Target, UDP-N-acetylglucosamine kinase from Cyanophyceae (possibly one domain of the protein): MTAATPILTVIAGSNGSGKSTFTRYTQETLGVPVIDPDLEARIIRPDAPETAAIAGGKQALLRARSYLANNESFAVETTLSGNTYLKMMTQAKQKGWQVALLNE
Starting binder, a nanobody: EVQLVESGGGVVQPGGSLRLSCVASRIMGSIYFMAWYRQTPGNQRDWLATIDGKNYNDYADSVKGRFTVSRDNAKNTVYLQMNSLRPEDTALYYCRDYIGSYWGQGTLVTVSS

Predicted complex (target, then binder):
């Protein structure tokens, strides 16, 4: 049995904000973890997530880089306004990953 | 709406070990992210550890090296193995799925001589 080619799915758009229910539904539909900086902030500061926006963004990038390094397929929700995710898409393609862009 | 129920708390001496369990109240599909927290009176809930459905586990610095998360997907259960316990680990411990919005009653861990 051969290993499947990893895929990075970038979910771009206006940040639909469906939060916990939408993210769980999306993870089940895509069959991979969906990284969302807002959810990372809620993990770090469950009682005051608005105070952890920067930390949430950093954690989201760290988790995404870990998945990339370990050849684990994942999805990320983003506005595509940051160069960091564009660099990650390029790195994934250079490693032979599939990269998909889904619009909202 | 998955409800998660913590168990396994108790009284233990410093340096001891304890394993907490977090079981889902209903069978769900894959549970990708689960997190453990603890709370002392008058303070916010402190994040301790996150386990995902892949190989990435993450820990707060205060417990790294002493606490380990694991999962048994067949039982819808996540575990927190706590070693080298200290009096400052005394707290009410909670688990929560990454996406969930509900808190349970937690399980009490007391570390004292």
């Amino acid at each position: 049995m051969t290993a499947a080619t990893p895929i990075l799915t970038v979910i771009a758009g206006s940040n639909g904000s469906g939060k916990s229910t939408f993210t769980r539904y999306t993870q089940e539909t895509l069959g991979v973890p969906v990284i969302d900086p807002d959810l990372e902030a809620r993990i770090i500061r469950p009682d005051a997530p608005e105070t952890a926006a920067i930390a949430g963004g950093k954690q989201a990038l760290l988790r995404a880089r870990s998945y990339l390094a370990n050849n684990e397929s994942f999805a990320v929700e983003t506005t595509l306004s940051g160069n960091t995710y564009l660099k990650m898409m390029t790195q994934a393609k250079q490693k032979g990953w599939q990269v998909a862009l889904l619009n909202e | 709406e998955v409800q998660l129920v913590e168990s396994g708390g108790g009284v233990v001496q410093p340096g001891g070990s304890l394993r907490l369990s977090c079981v889902a109240s209903r069978i769900m599909g894959s549970i990708y992210f689960m997190a453990w927290y603890r709370q002392t009176p008058g303070n916010q809930r402190d994040w301790l550890a996150t386990i995902d459905g892949k190989n990435y586990n993450d820990y707060a610095d205060s417990v790294k090296g002493r606490f380990t998360v694991s999962r048994d997907n067949a039982k819808n259960t996540v575990y927190l193995q706590m070693n080298s316990l200290r009096p400052e680990d005394t707290a009410l411990y909670y688990c929560r799925d990454y996406i969930g919005s509900y808190w349970g009653q937690g399980t009490l861990v007391t570390v004292s001589s």

Residues of both chains were numbered sequentially along the sequences shown. The structures were modelled, and every reported effect rests on how a structure prediction model rated the interface; nothing here was measured.

The site on the target combined helical and loop surface. Thr23, Arg24, Leu39 and Ile43 lay on helices, as did Gln59, Arg63 and Tyr67, while Pro33, Pro46 and Asp47 lay in loops. It therefore offered greasy patches beside charged groups of both signs. In the starting design, binder Tyr98 reached Leu39, Glu40 and Ile43, Asp97 paired with Arg24, and Asp52 hydrogen-bonded to Tyr67. From the framework, Arg45 formed a salt bridge with Asp47, and Tyr37 sat against Ile43 and Pro46. This starting design was the first template.

### Design 1: positions 52, 55, 56 and 99

Design 1 combined the swaps Asp52→Glu, Asn55→Thr, Tyr56→Trp and Ile99→Tyr. It was predicted to bind more tightly than the starting design and became the template. Glu52 kept the hydrogen bond to target Tyr67 and added a salt bridge with Arg63. Thr55, where Asn had no steady contact, hydrogen-bonded to Glu72 through both backbone and side chain. Trp56 spread from Tyr67 to Leu62, Arg63 and Ser66. Tyr99 gave up a backbone hydrogen bond to Ser20 but gained contact with Leu39. The longer Glu52 probably helped by reaching Arg63, though the four swaps were not separated.

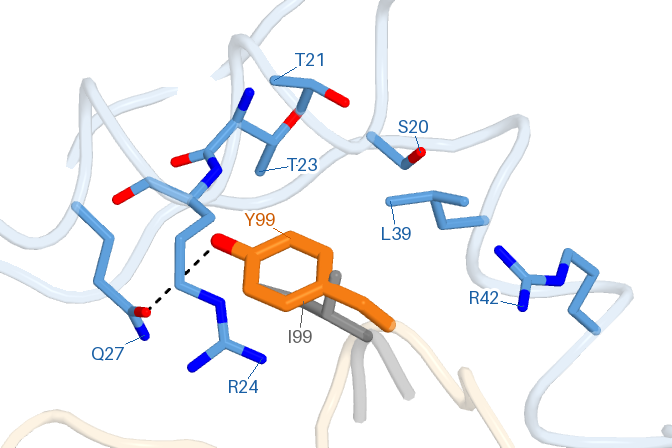
Close-up of Ile99→Tyr, with the old side chain in gray, the new one in orange and target residues including Thr23, Arg24 and Leu39 in blue. These views use one predicted model apiece and draw its polar contacts as dashes; the description keeps to bonds found in a majority of the models.

### Design 2: positions 26 and 54

Design 2 carried Arg26→Leu and Lys54→Asp. The predicted effect was strongly negative, so the template was kept. In the template, binder Arg26 formed a salt bridge with target Glu28, although it also sat near the like-charged Arg24. Lys54 lay against Glu72 and hydrogen-bonded to it through its backbone. The model gave no reliable placement for the new design, so its contacts cannot be read. One plausible factor is that Asp54 would bring a negative charge toward Glu72.

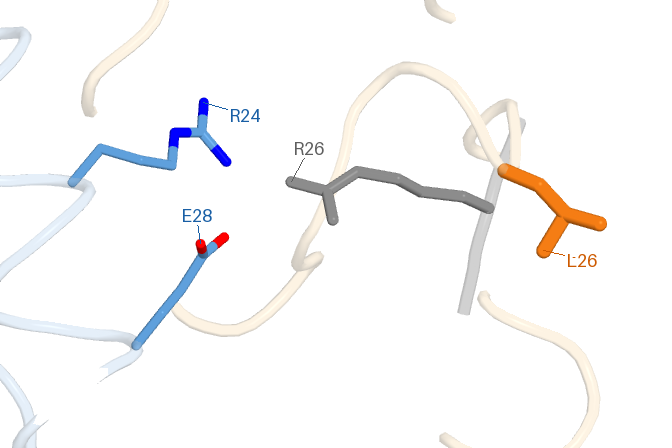
Close-up of Arg26→Leu, laid onto the earlier design's pose, with target Arg24 and Glu28.

### Design 3: positions 26, 50, 54 and 97

Design 3 joined Arg26→His, Thr50→Leu, Lys54→Pro and Asp97→Tyr. It was heavily disfavored by the calculation, and the template did not change. Asp97 had formed a salt bridge with target Arg24, Arg26 one with Glu28, and Lys54 a backbone hydrogen bond to Glu72; Thr50 made only slight contact with Ile43. No dependable binding pose emerged. Loss of the negative charge facing Arg24 may have contributed, since Tyr cannot replace it.

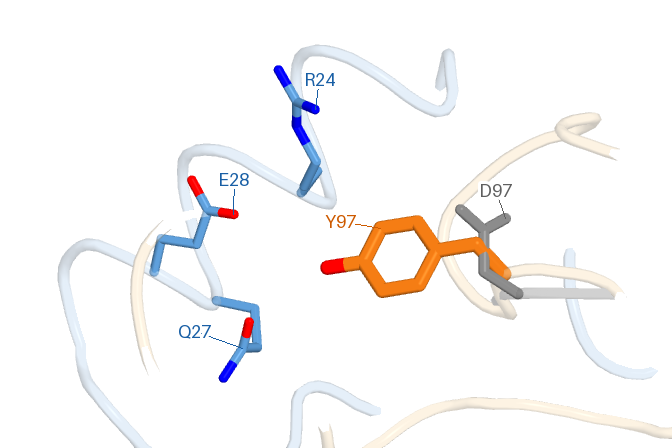
Close-up of Asp97→Tyr, with target Arg24, Gln27 and Glu28.

### Design 4: positions 33 and 56

Design 4 paired Phe33→Tyr with Trp56→Gly. It was superior by the score and replaced the template. Phe33 had rested on target Ile43 and Arg63; Tyr33 kept Arg63 and gained a hydrogen bond to Glu40. Gly56 lost all of Trp56's contacts with Leu62, Arg63, Ser66 and Tyr67. Nearby, Lys54 exchanged its backbone hydrogen bond to Glu72 for a salt bridge with the same residue. The added hydroxyl of Tyr33 likely suited the polar Glu40, but the contacts do not show why losing Trp56 was tolerated.

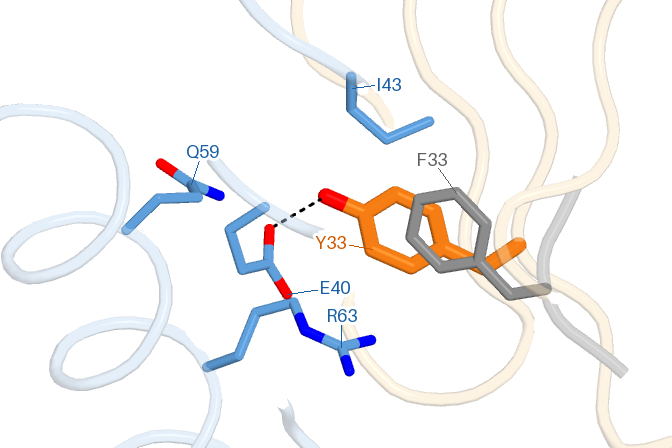
Close-up of Phe33→Tyr, with target Glu40, Ile43, Gln59 and Arg63.

### Design 5: positions 33, 52, 98 and 99

Design 5 made the swaps Tyr33→Leu, Glu52→Asp, Tyr98→Asp and Tyr99→Ile. It was predicted to destabilize the complex severely, leaving the template in place. Tyr33 and Tyr98 had both hydrogen-bonded to target Glu40, and Tyr98 also lay on Leu39 and Ile43. Tyr99 touched Thr23, Arg24 and Gln27 and hydrogen-bonded to the backbone of Val34. The new pose could not be trusted. Asp98 would probably have been a poor neighbor for Glu40, which carries the same charge.

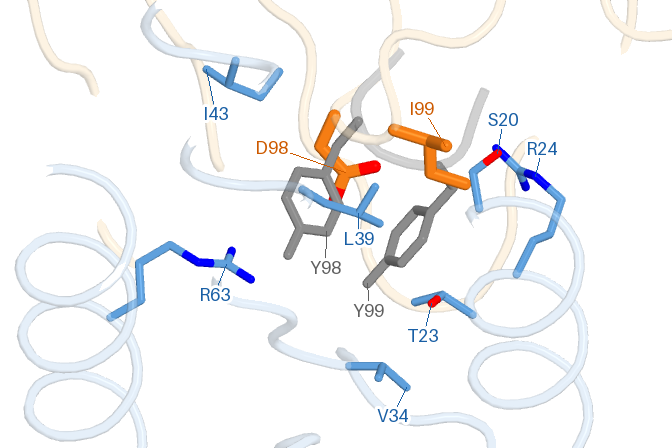
Close-up of Tyr98→Asp and Tyr99→Ile, laid onto the earlier design's pose, with target residues including Arg24, Val34, Leu39 and Ile43.

### Design 6: positions 26, 31, 52 and 54

Design 6 brought together Arg26→Asn, Ile31→Ala, Glu52→Ile and Lys54→Arg. By the score it was far inferior, and the template stood. Ile31 had touched target Gln27, Val32 and Pro33; Glu52 hydrogen-bonded to Tyr67; and Lys54 paired with Glu72. The prediction supplied no firm pose for the replacements. Ile52 has no polar group with which to keep the Tyr67 hydrogen bond, which may be part of the explanation. Arg54 preserved the positive charge, so charge alone does not condemn that swap.

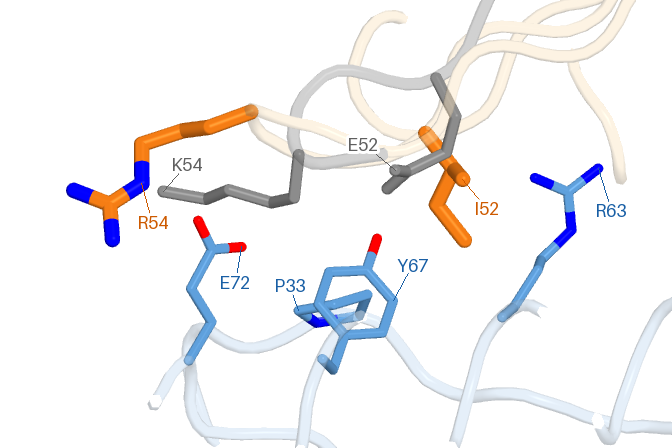
Close-up of Glu52→Ile and Lys54→Arg, with target Pro33, Arg63, Tyr67 and Glu72.

### Design 7: positions 33, 55, 98 and 99

Design 7 contained Tyr33→Trp, Thr55→Ile, Tyr98→Trp and Tyr99→Lys. The calculation predicted much weaker binding, and the template was retained. The three tyrosines had supplied hydrogen bonds to target Glu40 and to the backbones of Asp36 and Val34, along with broad contact; Thr55 had rested on Tyr67. Where the new side chains would settle remained unresolved. Lys99 may have been unwelcome beside Arg24, because both are positively charged.

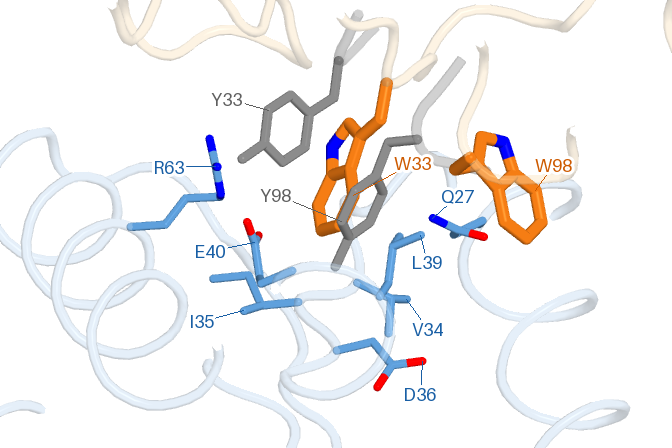
Close-up of Tyr98→Trp and Tyr33→Trp, with target residues including Val34, Asp36, Leu39, Glu40 and Arg63.

### Design 8: positions 33, 55, 96 and 98

Design 8 introduced Tyr33→Asp, Thr55→Val, Arg96→Glu and Tyr98→Ile. A large destabilization was predicted, and the template carried on. Here the binder adopted a different pose. Asp33 had no steady target contact, Val55 only grazed Arg65, and Ile98 sat on Leu61 instead of Leu39 and Ile43. Glu96 hydrogen-bonded to the side chain and backbone of Asn83, whereas Arg96 had made little contact, with Pro46. Repulsion between Asp33 and Glu40 could have helped to unsettle the original arrangement.

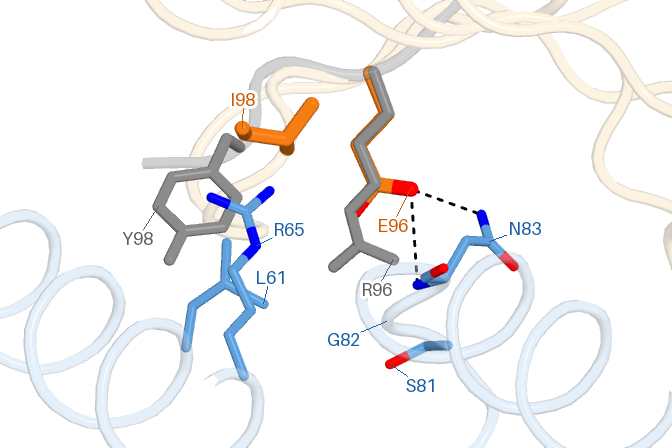
Close-up of Tyr98→Ile and Arg96→Glu, with the old binder laid onto the new pose and target Leu61, Arg65, Ser81, Gly82 and Asn83.

### Design 9: positions 33, 50, 98 and 101

Design 9 tested Tyr33→His, Thr50→Gly, Tyr98→Phe and Ser101→Arg together. It was strongly disfavored by the calculation and did not displace the template. Tyr98 had combined contact with target Leu39 and Ile43 with hydrogen bonds to Glu40 and the backbone of Asp36. Thr50 made only a light contact with Ile43, and Ser101 none that was steady. No well-defined pose was returned. Phe98 keeps the aromatic ring but lacks the hydroxyl, so loss of those hydrogen bonds is a reasonable suspect.

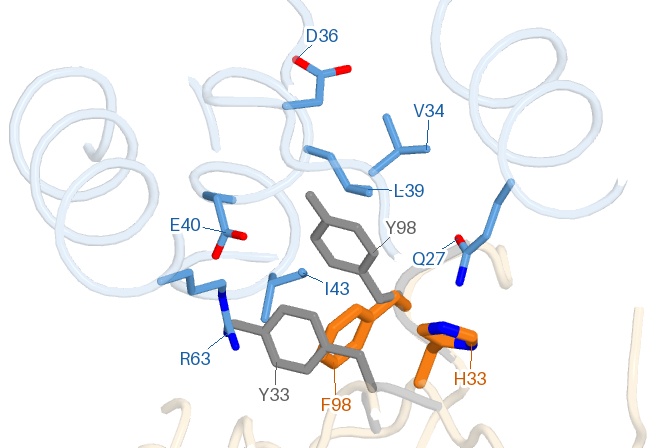
Close-up of Tyr98→Phe and Tyr33→His, with target residues including Asp36, Leu39, Glu40, Ile43 and Arg63.

### Design 10: positions 26, 35, 54 and 99

Design 10 consisted of Arg26→Ser, Ala35→Trp, Lys54→Arg and Tyr99→Trp. The predicted effect was negative and large; the template remained. Ala35 had sat against target Ile43, while Tyr99 had touched Arg24 and Gln27 and hydrogen-bonded to the backbone of Val34. The model did not settle on a credible pose. Trp35 is much larger than Ala35, so crowding near Ile43 is a possible cause.

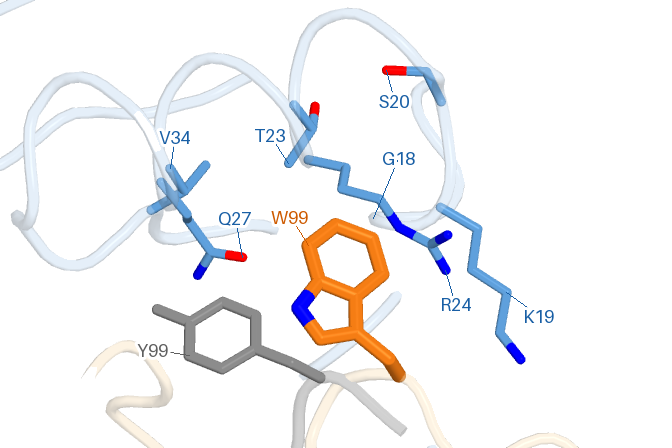
Close-up of Tyr99→Trp, with target residues including Thr23, Arg24, Gln27 and Val34.

### Design 11: positions 31, 57, 58 and 100

Design 11 merged Ile31→Arg, Asn57→Lys, Asp58→Phe and Gly100→Glu. It was predicted to stabilize the complex relative to the template and took its place. Arg31 exchanged contacts with target Gln27, Val32 and Pro33 for a hydrogen bond to the backbone of Gly31. Phe58 filled a previously unused position against Arg63, Ser66 and Tyr67, and Glu100 formed a new salt bridge with Arg24. Lys57 had no steady contact, like Asn57 before it. The pose shifted, and Tyr33 moved from Glu40 and Arg63 to Gln27. Glu100's opposite charge probably suited Arg24, but its share of the gain is unknown.

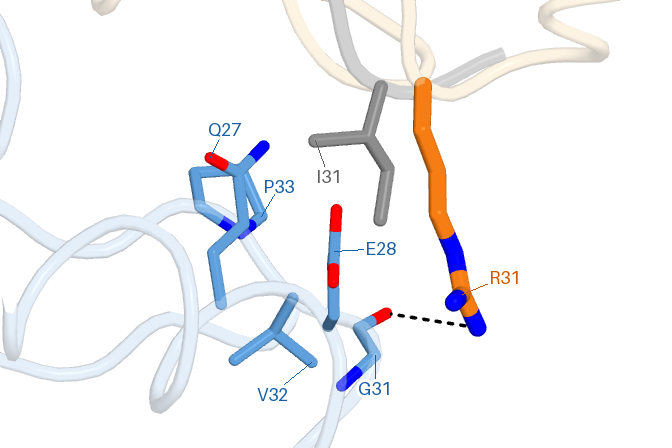
Close-up of Ile31→Arg, with target Gln27, Glu28, Gly31, Val32 and Pro33.

### Design 12: positions 96, 97, 98 and 99

Design 12 changed four neighbors: Arg96→Thr, Asp97→Asn, Tyr98→His and Tyr99→Val. It was predicted to bind more weakly, by a clear margin, and the template was preserved. Asn97 lost the salt bridge with target Arg24 and made no steady contact. His98 left Leu39 and Ile43 for a faint touch on Arg24, while Val99 moved from Thr23, Arg24, Gln27 and Leu39 to Ile43. The pose shifted, and Arg31 lost its hydrogen bond to Gly31. Removing Asp97's charge may have weakened the hold on Arg24.

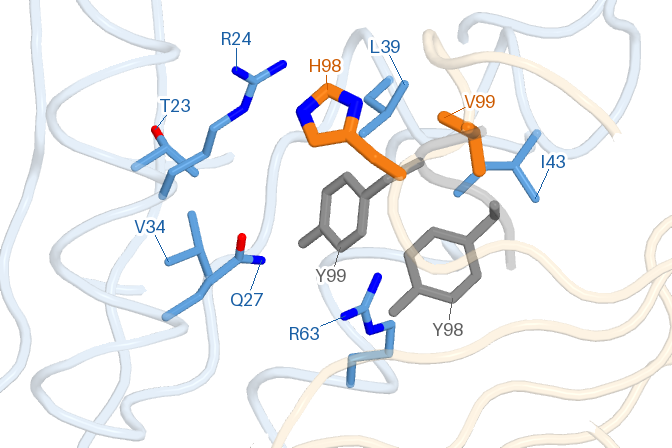
Close-up of Tyr99→Val and Tyr98→His, with target residues including Arg24, Gln27, Leu39 and Ile43.

### Design 13: positions 31 and 98

Design 13 used two swaps, Arg31→Leu and Tyr98→Ile. It was far inferior by the score, and the template was unchanged. Leu31 lost the contact and hydrogen bond with target Gly31. Ile98 still touched Leu39 and Ile43, as Tyr98 had, and Tyr33 regained a hydrogen bond to Glu40. Lys54 and Thr55, however, lost contact with Glu72 and Asn70 respectively. Leu31's lack of a polar group may matter, but these contacts do not fully explain so large a drop.

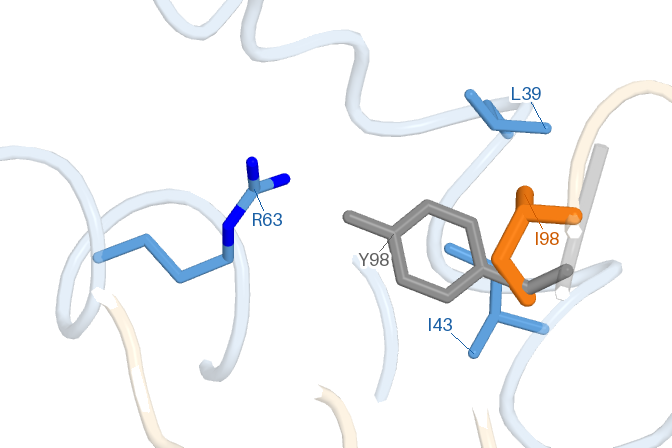
Close-up of Tyr98→Ile, with target Leu39, Ile43 and Arg63.

### Design 14: positions 33, 52, 57 and 99

Design 14 incorporated Tyr33→Leu, Glu52→Leu, Lys57→Thr and Tyr99→Ile. Strong destabilization was predicted, so the template was not replaced. Glu52 had formed a salt bridge with target Arg63 and a hydrogen bond to Tyr67; Tyr33 had rested on Gln27, and Tyr99 on Thr23, Arg24, Gln27 and Leu39. Lys57 had no steady contact to lose. The modelled pose was too uncertain to interpret. Leu52 could not maintain either polar interaction, a likely handicap.

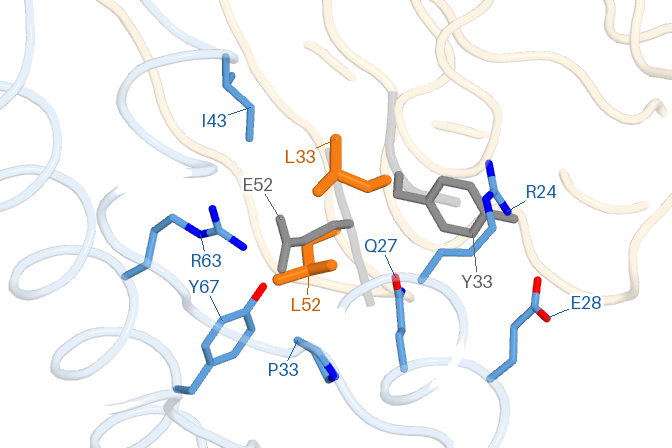
Close-up of Tyr33→Leu and Glu52→Leu, laid onto the earlier design's pose, with target residues including Gln27, Pro33, Arg63 and Tyr67.

### Design 15: positions 31, 33, 56 and 58

Design 15 put Arg31→Lys, Tyr33→Arg, Gly56→Glu and Phe58→Ile into the template. The calculation disfavored it by a wide margin, and the template held. Lys31 lost the hydrogen bond to target Gly31. Arg33 formed a salt bridge with Glu40 but also crowded the like-charged Arg63. Glu56 gained a hydrogen bond to Ser66, while Ile58 retained only a slight contact, with Gln59. The pose shifted and Lys54 lost Glu72. Repulsion between Arg33 and Arg63 may have offset the new polar contacts.

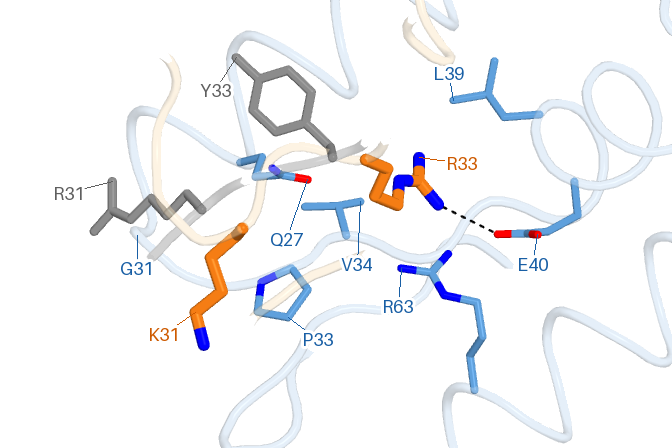
Close-up of Tyr33→Arg and Arg31→Lys, with target residues including Gln27, Gly31, Glu40 and Arg63.

### Design 16: positions 31, 33, 54 and 58

Design 16 held Arg31→Ile, Tyr33→Ile, Lys54→Ser and Phe58→Ile. Much weaker binding was predicted, and the template survived. Ile31 touched target Gln27, Gly31, Val32 and Pro33 but lost the hydrogen bond to Gly31. Ile33 made only marginal contact with Arg63 and Tyr67. Ser54 hydrogen-bonded to Glu72 through its side chain, and Ile58 merely brushed Gln59. The pose shifted, and Glu52 lost its hydrogen bond to Tyr67. Replacing aromatic Phe58 with the smaller Ile probably cost useful surface.

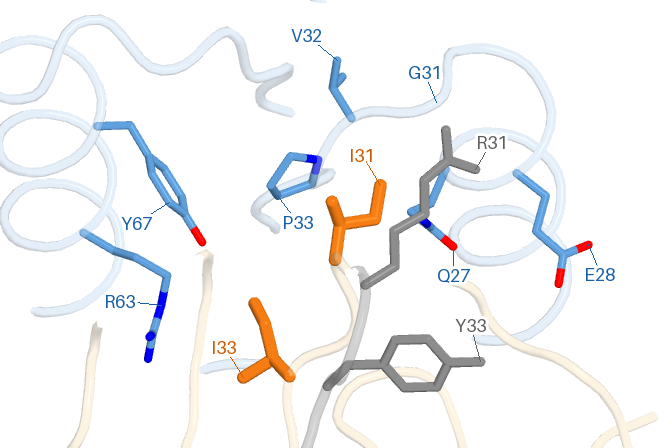
Close-up of Arg31→Ile and Tyr33→Ile, with target residues including Gln27, Gly31, Pro33, Arg63 and Tyr67.

### Design 17: positions 55 and 56

Design 17 placed Thr55→Val beside Gly56→Leu. It was predicted to destabilize the complex markedly and was not adopted. Val55 lost both hydrogen bonds to target Glu72 and kept only weak contact with it and Asn70. Leu56 gained Ser66 and Tyr67, but Phe58 lost its contact with Tyr67. The nonpolar Val55 side chain cannot hydrogen-bond to Glu72, which may account for part of the decline.

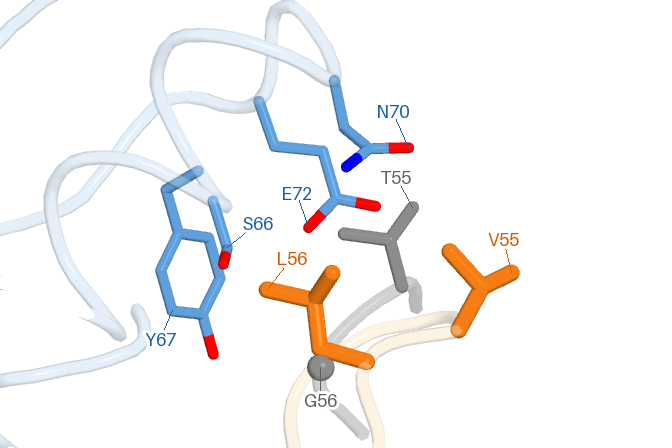
Close-up of Thr55→Val and Gly56→Leu, with target Ser66, Tyr67, Asn70 and Glu72.

### The final design

The best design overall was Design 11, which includes the swaps retained from Designs 1 and 4: EVQLVESGGGVVQPGGSLRLSCVASRIMGSRYYMAWYRQTPGNQRDWLATIEGKTGKFYADSVKGRFTVSRDNAKNTVYLQMNSLRPEDTALYYCRDYYESYWGQGTLVTVSS

It was predicted to bind far more tightly than the starting design, and its modelled interface was confident.

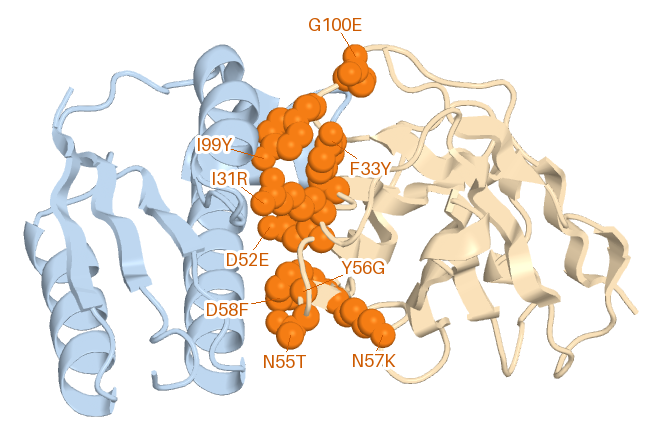
The whole final complex, with the target in pale blue, the binder in pale orange and the side chains that differ from the start shown as orange spheres.

### What this target wants from a binder

The predictions favor matching charges at the edges of the site and aromatic side chains between them. Near target Arg24, they favor acidic residues: Asp97 was present in every template, and Glu100 arrived with a gain. Glu52 suits Arg63 and Tyr67; designs with Asp, Ile or Leu there after Glu52 was adopted all fared worse. Near Glu72, Lys54 and Thr55 are the favored pair, and no design replacing either one improved on its template.

Tyr98 and Tyr99 cover Leu39 and its surroundings, with Tyr98 also reaching Ile43 and Tyr99 reaching Thr23, Arg24 and Gln27. No replacement tried for either tyrosine was favored. Tyr33 also outlasted its tested alternatives, although its partners changed with the pose. Phe58 adds an aromatic surface against Arg63, Ser66 and Tyr67; both designs with Ile there lost. Arg31 suits the backbone of Gly31, and Gly56 seems best left small, since neither Glu nor Leu helped. From the framework, Tyr37, Arg45 and Trp103 contact Ile43, Pro46 and Asp47, but they were never varied.

The predictions advise against acidic groups near Glu40 or Glu72, extra positive charge near Arg24 or Arg63, and nonpolar replacements for Glu52 or Thr55. Arg26 is a caution against applying charge rules too simply: it lies near Arg24, yet no design replacing it was favored. All of these lessons remain provisional, because every design changed at least two positions and no swap was tested alone.